# Reading a minibinder's interface with S-adenosylmethionine decarboxylase

The starting design is an 81-residue minibinder that lays its third and fourth helices across a β-sheet of its target, the S-adenosylmethionine decarboxylase proenzyme from Paraglaciecola.

Target sequence: MQNNYTPGKHLLLDLYQARNLSDISSVEQALMEAASACDAIVLQKNFHSFGEEQGITGMLLLSESHISIHTWPESHFAAVDIFMCGNCDPNLALAPIKKHFCPERVDVREFDRGTLLKKPLQIDGSI

Starting design: GYGEADYQRVLSLYKDPEEREAFKSFYNEAREFLEKYSGREAFLVRLLMNSVMTGKLSAKTANKFLEHIKETVELIEASRQ

On binder helix 3, R40 lies against target W72 and F77, while binder L44, L47 and L48 gather around target F50. On helix 4, binder F65 rests on the sheet near target F47 and M59, binder T72 hydrogen-bonds to target D81, and binder L75 meets target H10, L12 and F111.

All structures and outcomes here are computed predictions, with no assay behind them. Each mutant carries edits to the binder and is compared with the reference, the best design so far, from which it is made.

## 1. T61Y

Does T61Y tend to improve or spoil predicted binding?

Result: It tends to spoil it, and badly. In the reference, T61 on helix 4 sits against target N46. With tyrosine there, the binder cannot be placed reliably. A large aromatic ring may not fit where the small threonine does, and the starting design remains the reference.

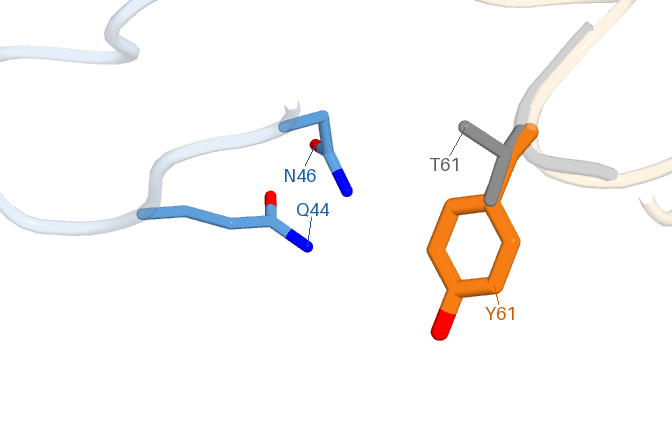
T61Y is overlaid on the reference pose near target Q44 and N46, with the old side chain gray, the new one orange and target residues blue. Each close-up shows one of several predicted models, with close polar atoms joined by dashes; the description keeps to bonds found in a majority of the models.

## 2. F65M

Does the F65M mutant gain or lose predicted affinity compared with the reference?

Result: It loses a great deal. The ring of binder F65 spans neighbouring target strands, touching N46, F47 and H48 along with T57, G58 and M59. The mutant has no dependable pose. Methionine is also hydrophobic, but its flexible chain probably cannot stand in for a broad, flat ring.

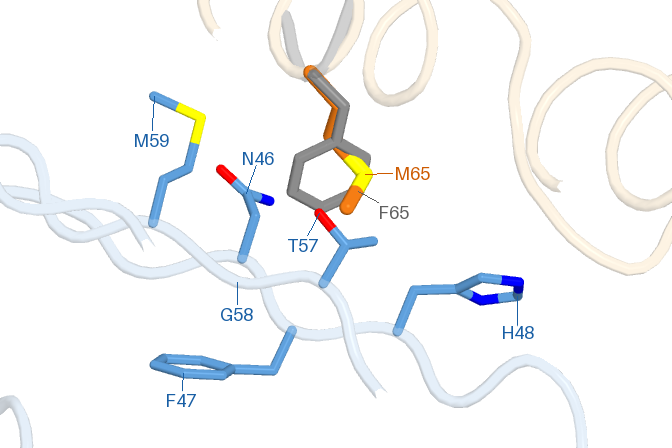
F65M is overlaid on the reference pose beside target N46 to H48 and T57 to M59.

## 3. L75F

Is L75F likely to be harmful to binding?

Result: Yes, it is predicted to be very harmful. L75, late in helix 4, nestles against target H10, L12 and F111. Phenylalanine keeps the position nonpolar, yet the binder's placement becomes uncertain, which suggests that this patch is selective about size and shape.

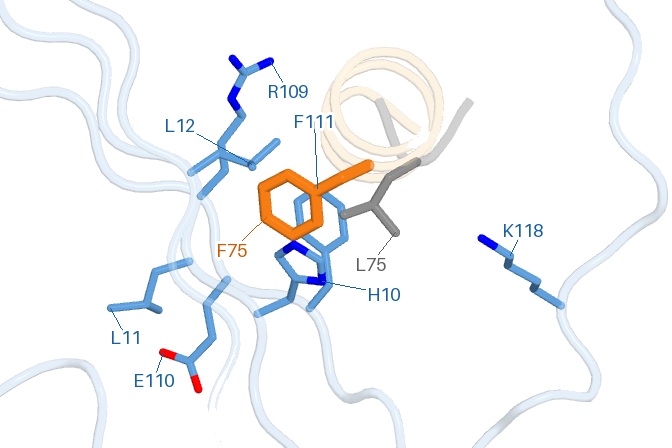
L75F is laid onto the reference pose among target residues including H10, L12, R109 and F111.

## 4. H68N and E77I

Which is expected to bind more tightly, the mutant with H68N and E77I or the reference?

Result: The reference, by a wide margin. On helix 4, H68 contacts target M59 and H66, whereas binder E77 has no lasting partner on the target. Asparagine removes a ring and isoleucine removes a charge. No trustworthy complex emerges, and either edit could be responsible.

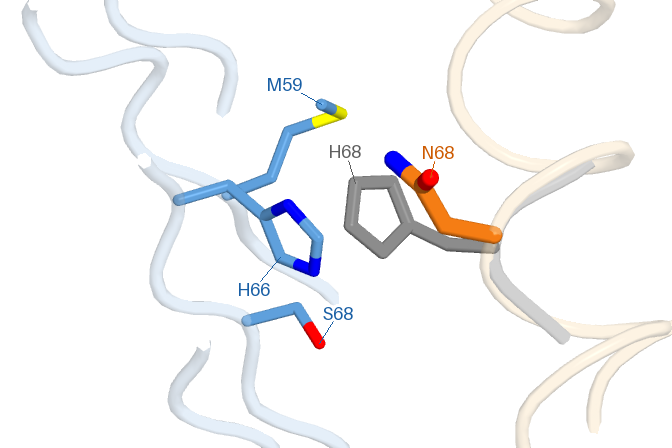
H68N is overlaid on the reference pose with target M59, H66 and S68.

## 5. R40N and L44F

Is binding lost with R40N and L44F?

Result: Yes, predicted binding declines. On helix 3, N40 keeps arginine's contact with target W72 but no longer reaches target F77. Binder F44 meets target F50 and H70, just as leucine does. The shorter reach at position 40 is a plausible cause, though the paired edits cannot be separated.

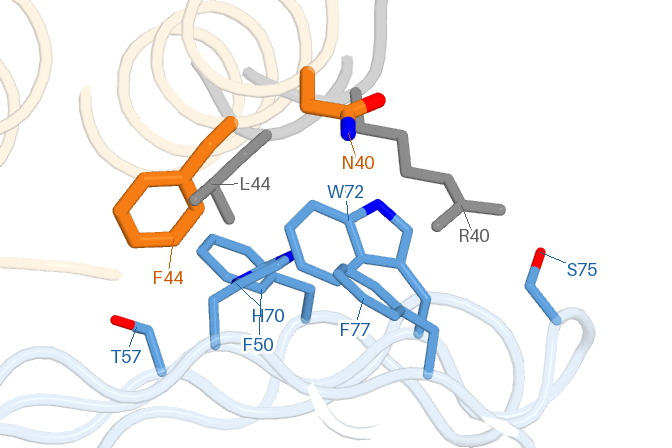
L44F and R40N appear with target residues including F50, H70, W72 and F77.

## 6. R40L and L47I

Do R40L and L47I together tend to improve or spoil modelled binding?

Result: They tend to spoil it severely. In the reference, these helix 3 residues touch target aromatics: R40 meets W72 and F77, and L47 meets F50. The edits remove a long, charged side chain and add branching next to the helix backbone. With no reliable pose, their shares of the loss are unknown.

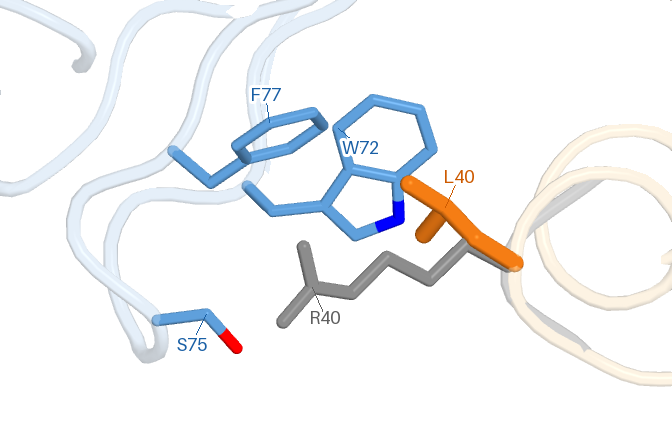
R40L is laid onto the reference pose beside target W72, S75 and F77.

## 7. F65Y and A78P

Does the mutant with F65Y and A78P gain or lose affinity?

Result: It loses much of its predicted affinity, and its position on the target is unresolved. Tyrosine adds a hydroxyl to the ring that rests on the target strands around F47 and G58. Binder A78 makes no consistent target contact, but proline could distort the end of helix 4. Either might account for the drop.

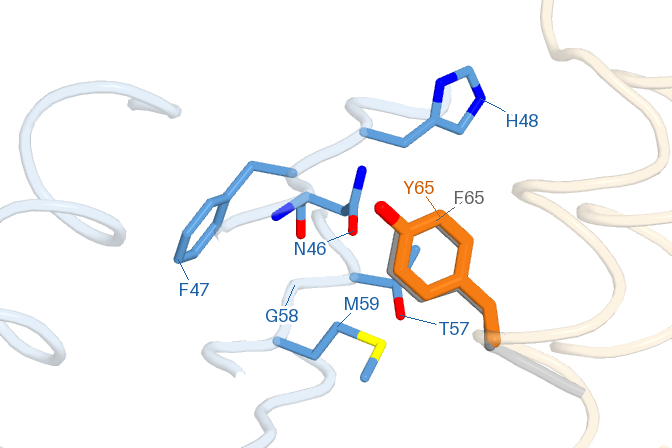
F65Y is overlaid on the reference pose with target N46 to H48 and T57 to M59.

## 8. E77K

Is E77K likely to harm binding?

Result: Yes, the predicted harm is large. E77 on helix 4 has no regular contact with the target, yet reversing its charge leaves the binder without a credible placement. The contacts do not explain this. The starting design is still the reference.

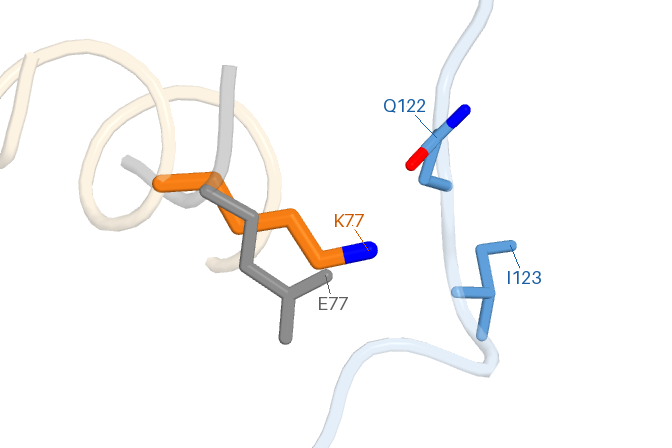
E77K is laid onto the reference pose, with target Q122 and I123 drawn.

## 9. E41F and L44M

Which is predicted to bind more tightly, the mutant with E41F and L44M or the reference?

Result: The mutant, by far, and it becomes the reference. On helix 3, E41 has no stable target contact, whereas F41 lies against target H70 and W72. Binder M44 keeps leucine's contacts with target F50 and H70 and adds W72. The backbone of binder R40 also gains a hydrogen bond to target W72, while binder T72 and I76 ease away from target L12.

Fuller nonpolar cover of the target's aromatic patch probably explains the gain, although neither edit can take the credit alone. Both are carried forward.

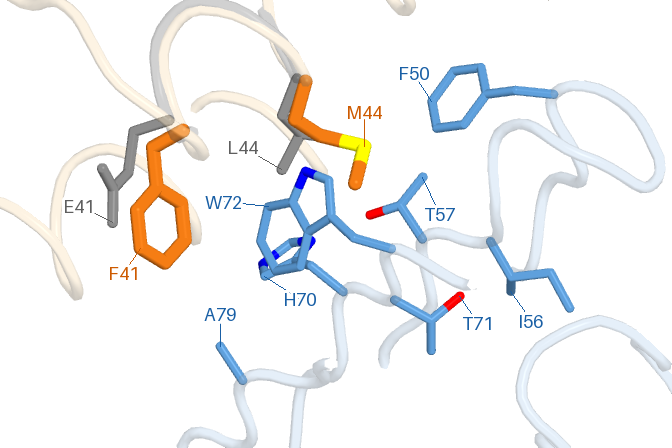
L44M and E41F appear with target residues including F50, T57, H70 and W72.

## 10. F65S and L75Y

Is binding lost with F65S and L75Y?

Result: Yes, computed binding falls steeply. Serine strips away the ring that binder F65 lays across the sheet. Tyrosine puts a bulkier, polar-tipped group where binder L75 meets target H10, L12, F111 and L116. No convincing pose remains, and both helix 4 edits are plausible causes.

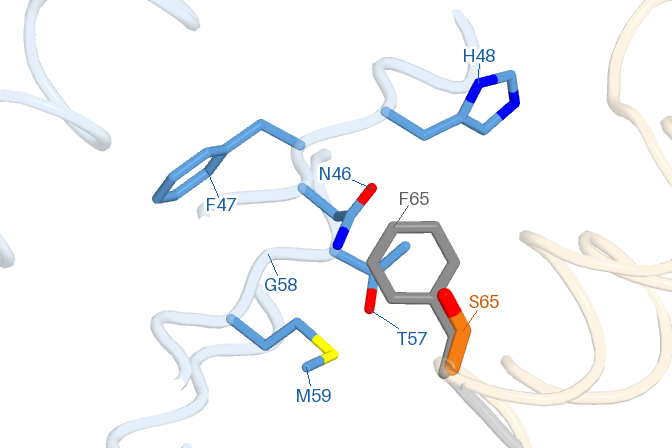
F65S is overlaid on the reference pose beside target N46 to H48 and T57 to M59.

## 11. H68W

Does H68W tend to improve or spoil predicted binding?

Result: It tends to spoil it greatly. In the reference, H68 on helix 4 fits against target M59, H66 and S68. With tryptophan, the arrangement of the complex is uncertain. The smaller asparagine also fares poorly, albeit alongside another edit, so histidine's size and polarity may suit this partly polar spot.

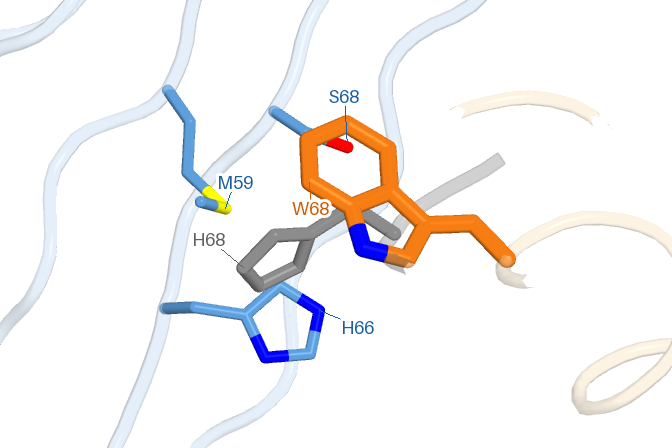
H68W is shown with target M59, H66 and S68.

## 12. F43K

Does the F43K mutant gain or lose affinity relative to the reference?

Result: It gains predicted affinity. F43 on helix 3 only grazes target W72, whereas K43 forms a salt bridge with E74 in a target loop. Farther off, binder S79 gains a hydrogen bond to target R109. The likely benefit is the exchange of an underused hydrophobic ring for a complementary charge. The reference now carries E41F, F43K and L44M.

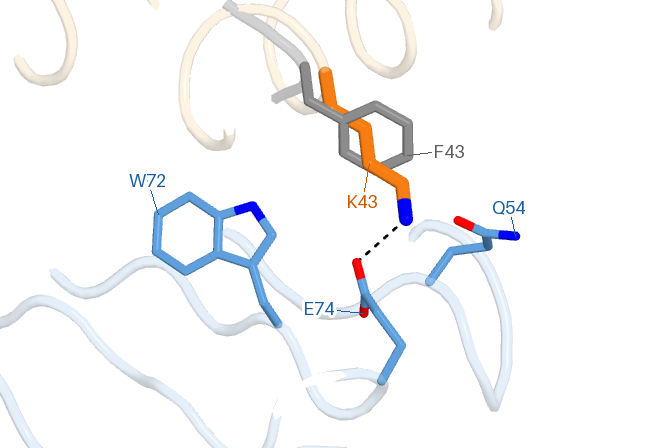
F43K is shown with target Q54, W72 and E74.

## 13. F65M

Is F65M likely to be harmful to binding in this updated reference?

Result: Yes, it is predicted to be highly harmful. Binder F65 still covers the target strands around F47 and G58, and methionine again leaves no dependable pose. The added contacts on helix 3 apparently cannot make up for losing this ring on helix 4.

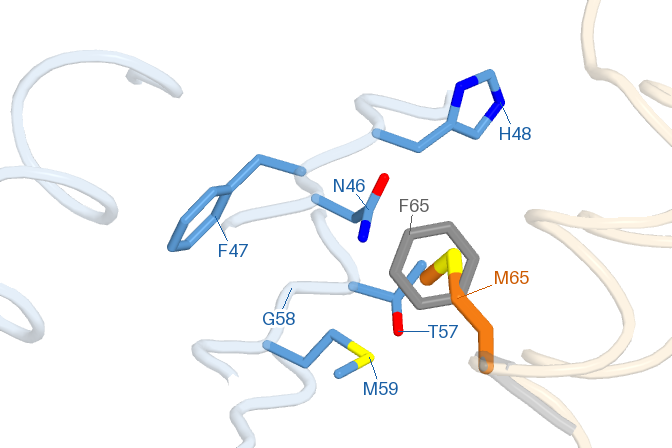
F65M is laid onto the reference pose with target N46 to H48 and T57 to M59.

## 14. R40A and M44I

Which is expected to bind more tightly, the mutant with R40A and M44I or the reference?

Result: The reference. Binder A40 keeps its contact and backbone hydrogen bond with target W72 but loses target F77. Binder I44 touches target F50, H70 and W72, as methionine does. Elsewhere, binder H68 parts from target S68, and binder S79 loses its hydrogen bond to target R109. The missing F77 contact echoes the R40N mutant, though isoleucine may also contribute.

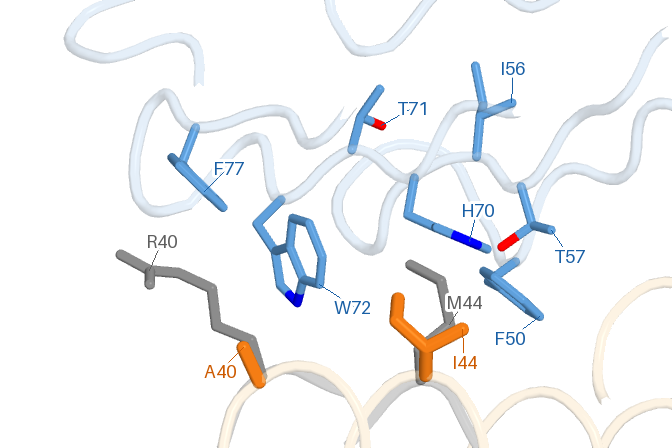
M44I and R40A appear with target residues including F50, H70, W72 and F77.

## 15. K43R and F65M

Is binding lost with K43R and F65M?

Result: Yes, predicted binding declines sharply, and the binder sits differently. Its R43 lies against target F50 instead of pairing with target E74. Its M65 touches target Q44, M59 and L61, keeping only M59 from the ring's former partners. F65M alone is very damaging, so it could explain the loss, and little can be concluded about arginine.

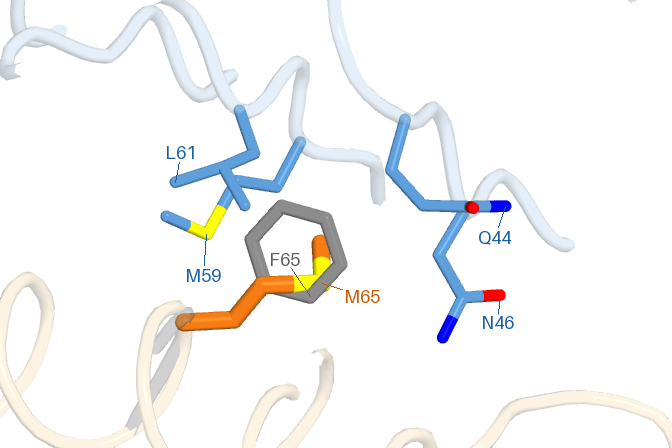
F65M is shown with the old binder laid onto the new pose, near target Q44, N46, M59 and L61.

## 16. F41A and I76Y

Do F41A and I76Y tend to improve or spoil modelled binding?

Result: They tend to spoil it. Binder A41 only brushes target W72, where F41 rests against both H70 and W72. On helix 4, I76 makes only glancing contact with target L12 and R109, while Y76 settles against them and hydrogen-bonds to target D14. Binder H68 and E71 lose their respective contacts with target S68 and H10.

Losing the ring at position 41 may outweigh what tyrosine adds, or tyrosine may itself unsettle helix 4.

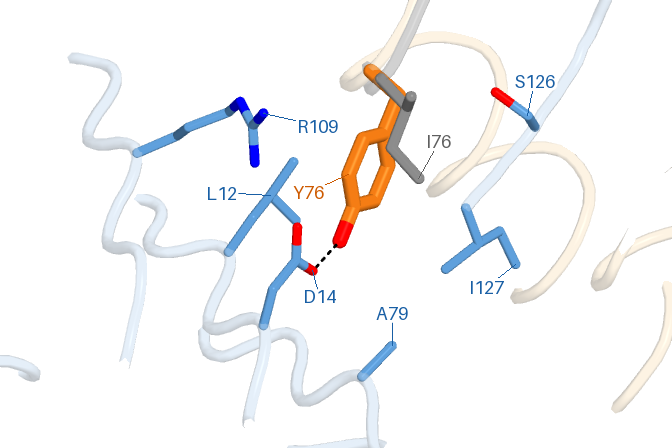
I76Y is shown with target residues including L12, D14 and R109.

## 17. F41L and L75I

Does the mutant with F41L and L75I gain or lose affinity?

Result: It loses predicted affinity. Binder L41 keeps target W72 but gives up H70, and binder I75 keeps target H10 and F111 but gives up L12. The hydrogen bond from binder S79 to target R109 also disappears.

In return, binder I76 settles against target L12, and binder E71 is no longer close to the like charge of target D81. These changes seem too small to offset the thinner packing at the edited sites.

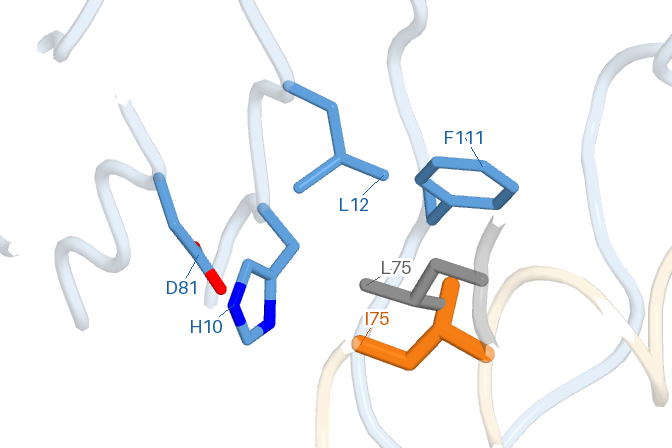
L75I is shown with target H10, L12, D81 and F111.

## 18. R40S

Is R40S likely to be harmful to binding?

Result: Yes, it is predicted to be harmful. Binder S40 retains the contact and backbone hydrogen bond with target W72 but falls short of target F77. Binder K64 gains a contact with target M59, while binder S79 loses its hydrogen bond to target R109. This edit stands alone, so it supports the inference from the asparagine and alanine mutants that arginine's reach matters.

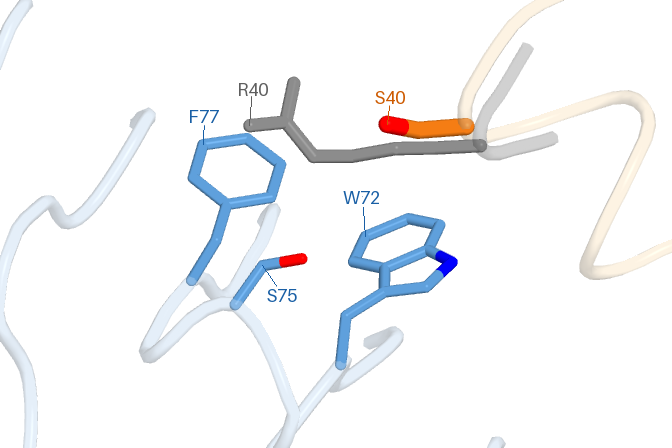
R40S is shown with target W72, S75 and F77.

## What this target wants from a binder

The best design overall is mutant 12, carrying E41F, F43K and L44M. It is predicted to bind far better than the starting design, and its interface is modelled with confidence.

Final design: GYGEADYQRVLSLYKDPEEREAFKSFYNEAREFLEKYSGRFAKMVRLLMNSVMTGKLSAKTANKFLEHIKETVELIEASRQ

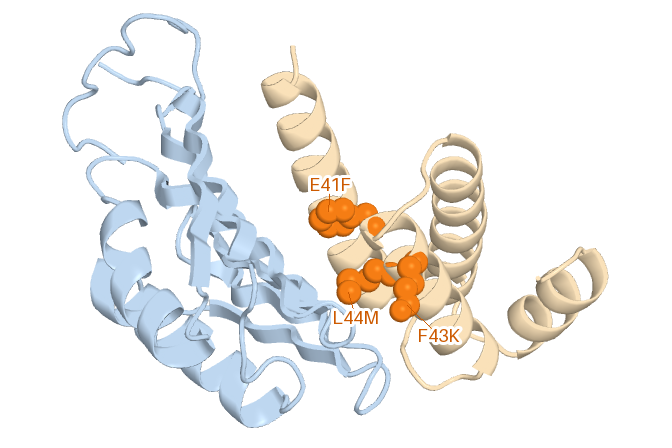
The whole final complex shows the target in pale blue and the binder in pale orange, with side chains that differ from the start as orange spheres.

On binder helix 3, the predictions favor generous nonpolar cover of target F50, H70 and W72. Binder F41 and M44 supply it as a pair, with L47 and L48 alongside. The predictions also favor a long arginine at binder position 40, reaching target F77, and a lysine at 43, pairing with target E74.

On helix 4, they favor the original side chains: a small threonine at 61, a flat phenylalanine across the sheet at 65, histidine at 68, and leucine at 75 against target H10, L12 and F111. Binder S51, T72 and S79 add hydrogen bonds to target H48, D81 and R109, and binder E71 forms a salt bridge with target R113, though no edit tests these positions directly.

The predictions argue against larger aromatics at binder positions 61, 68 and 75, replacing the ring at 65, shortening the side chain at 40 and, less certainly, shrinking the one at 41. They also favor keeping glutamate at 77, where a charge reversal is costly even though the residue makes no lasting contact with the target.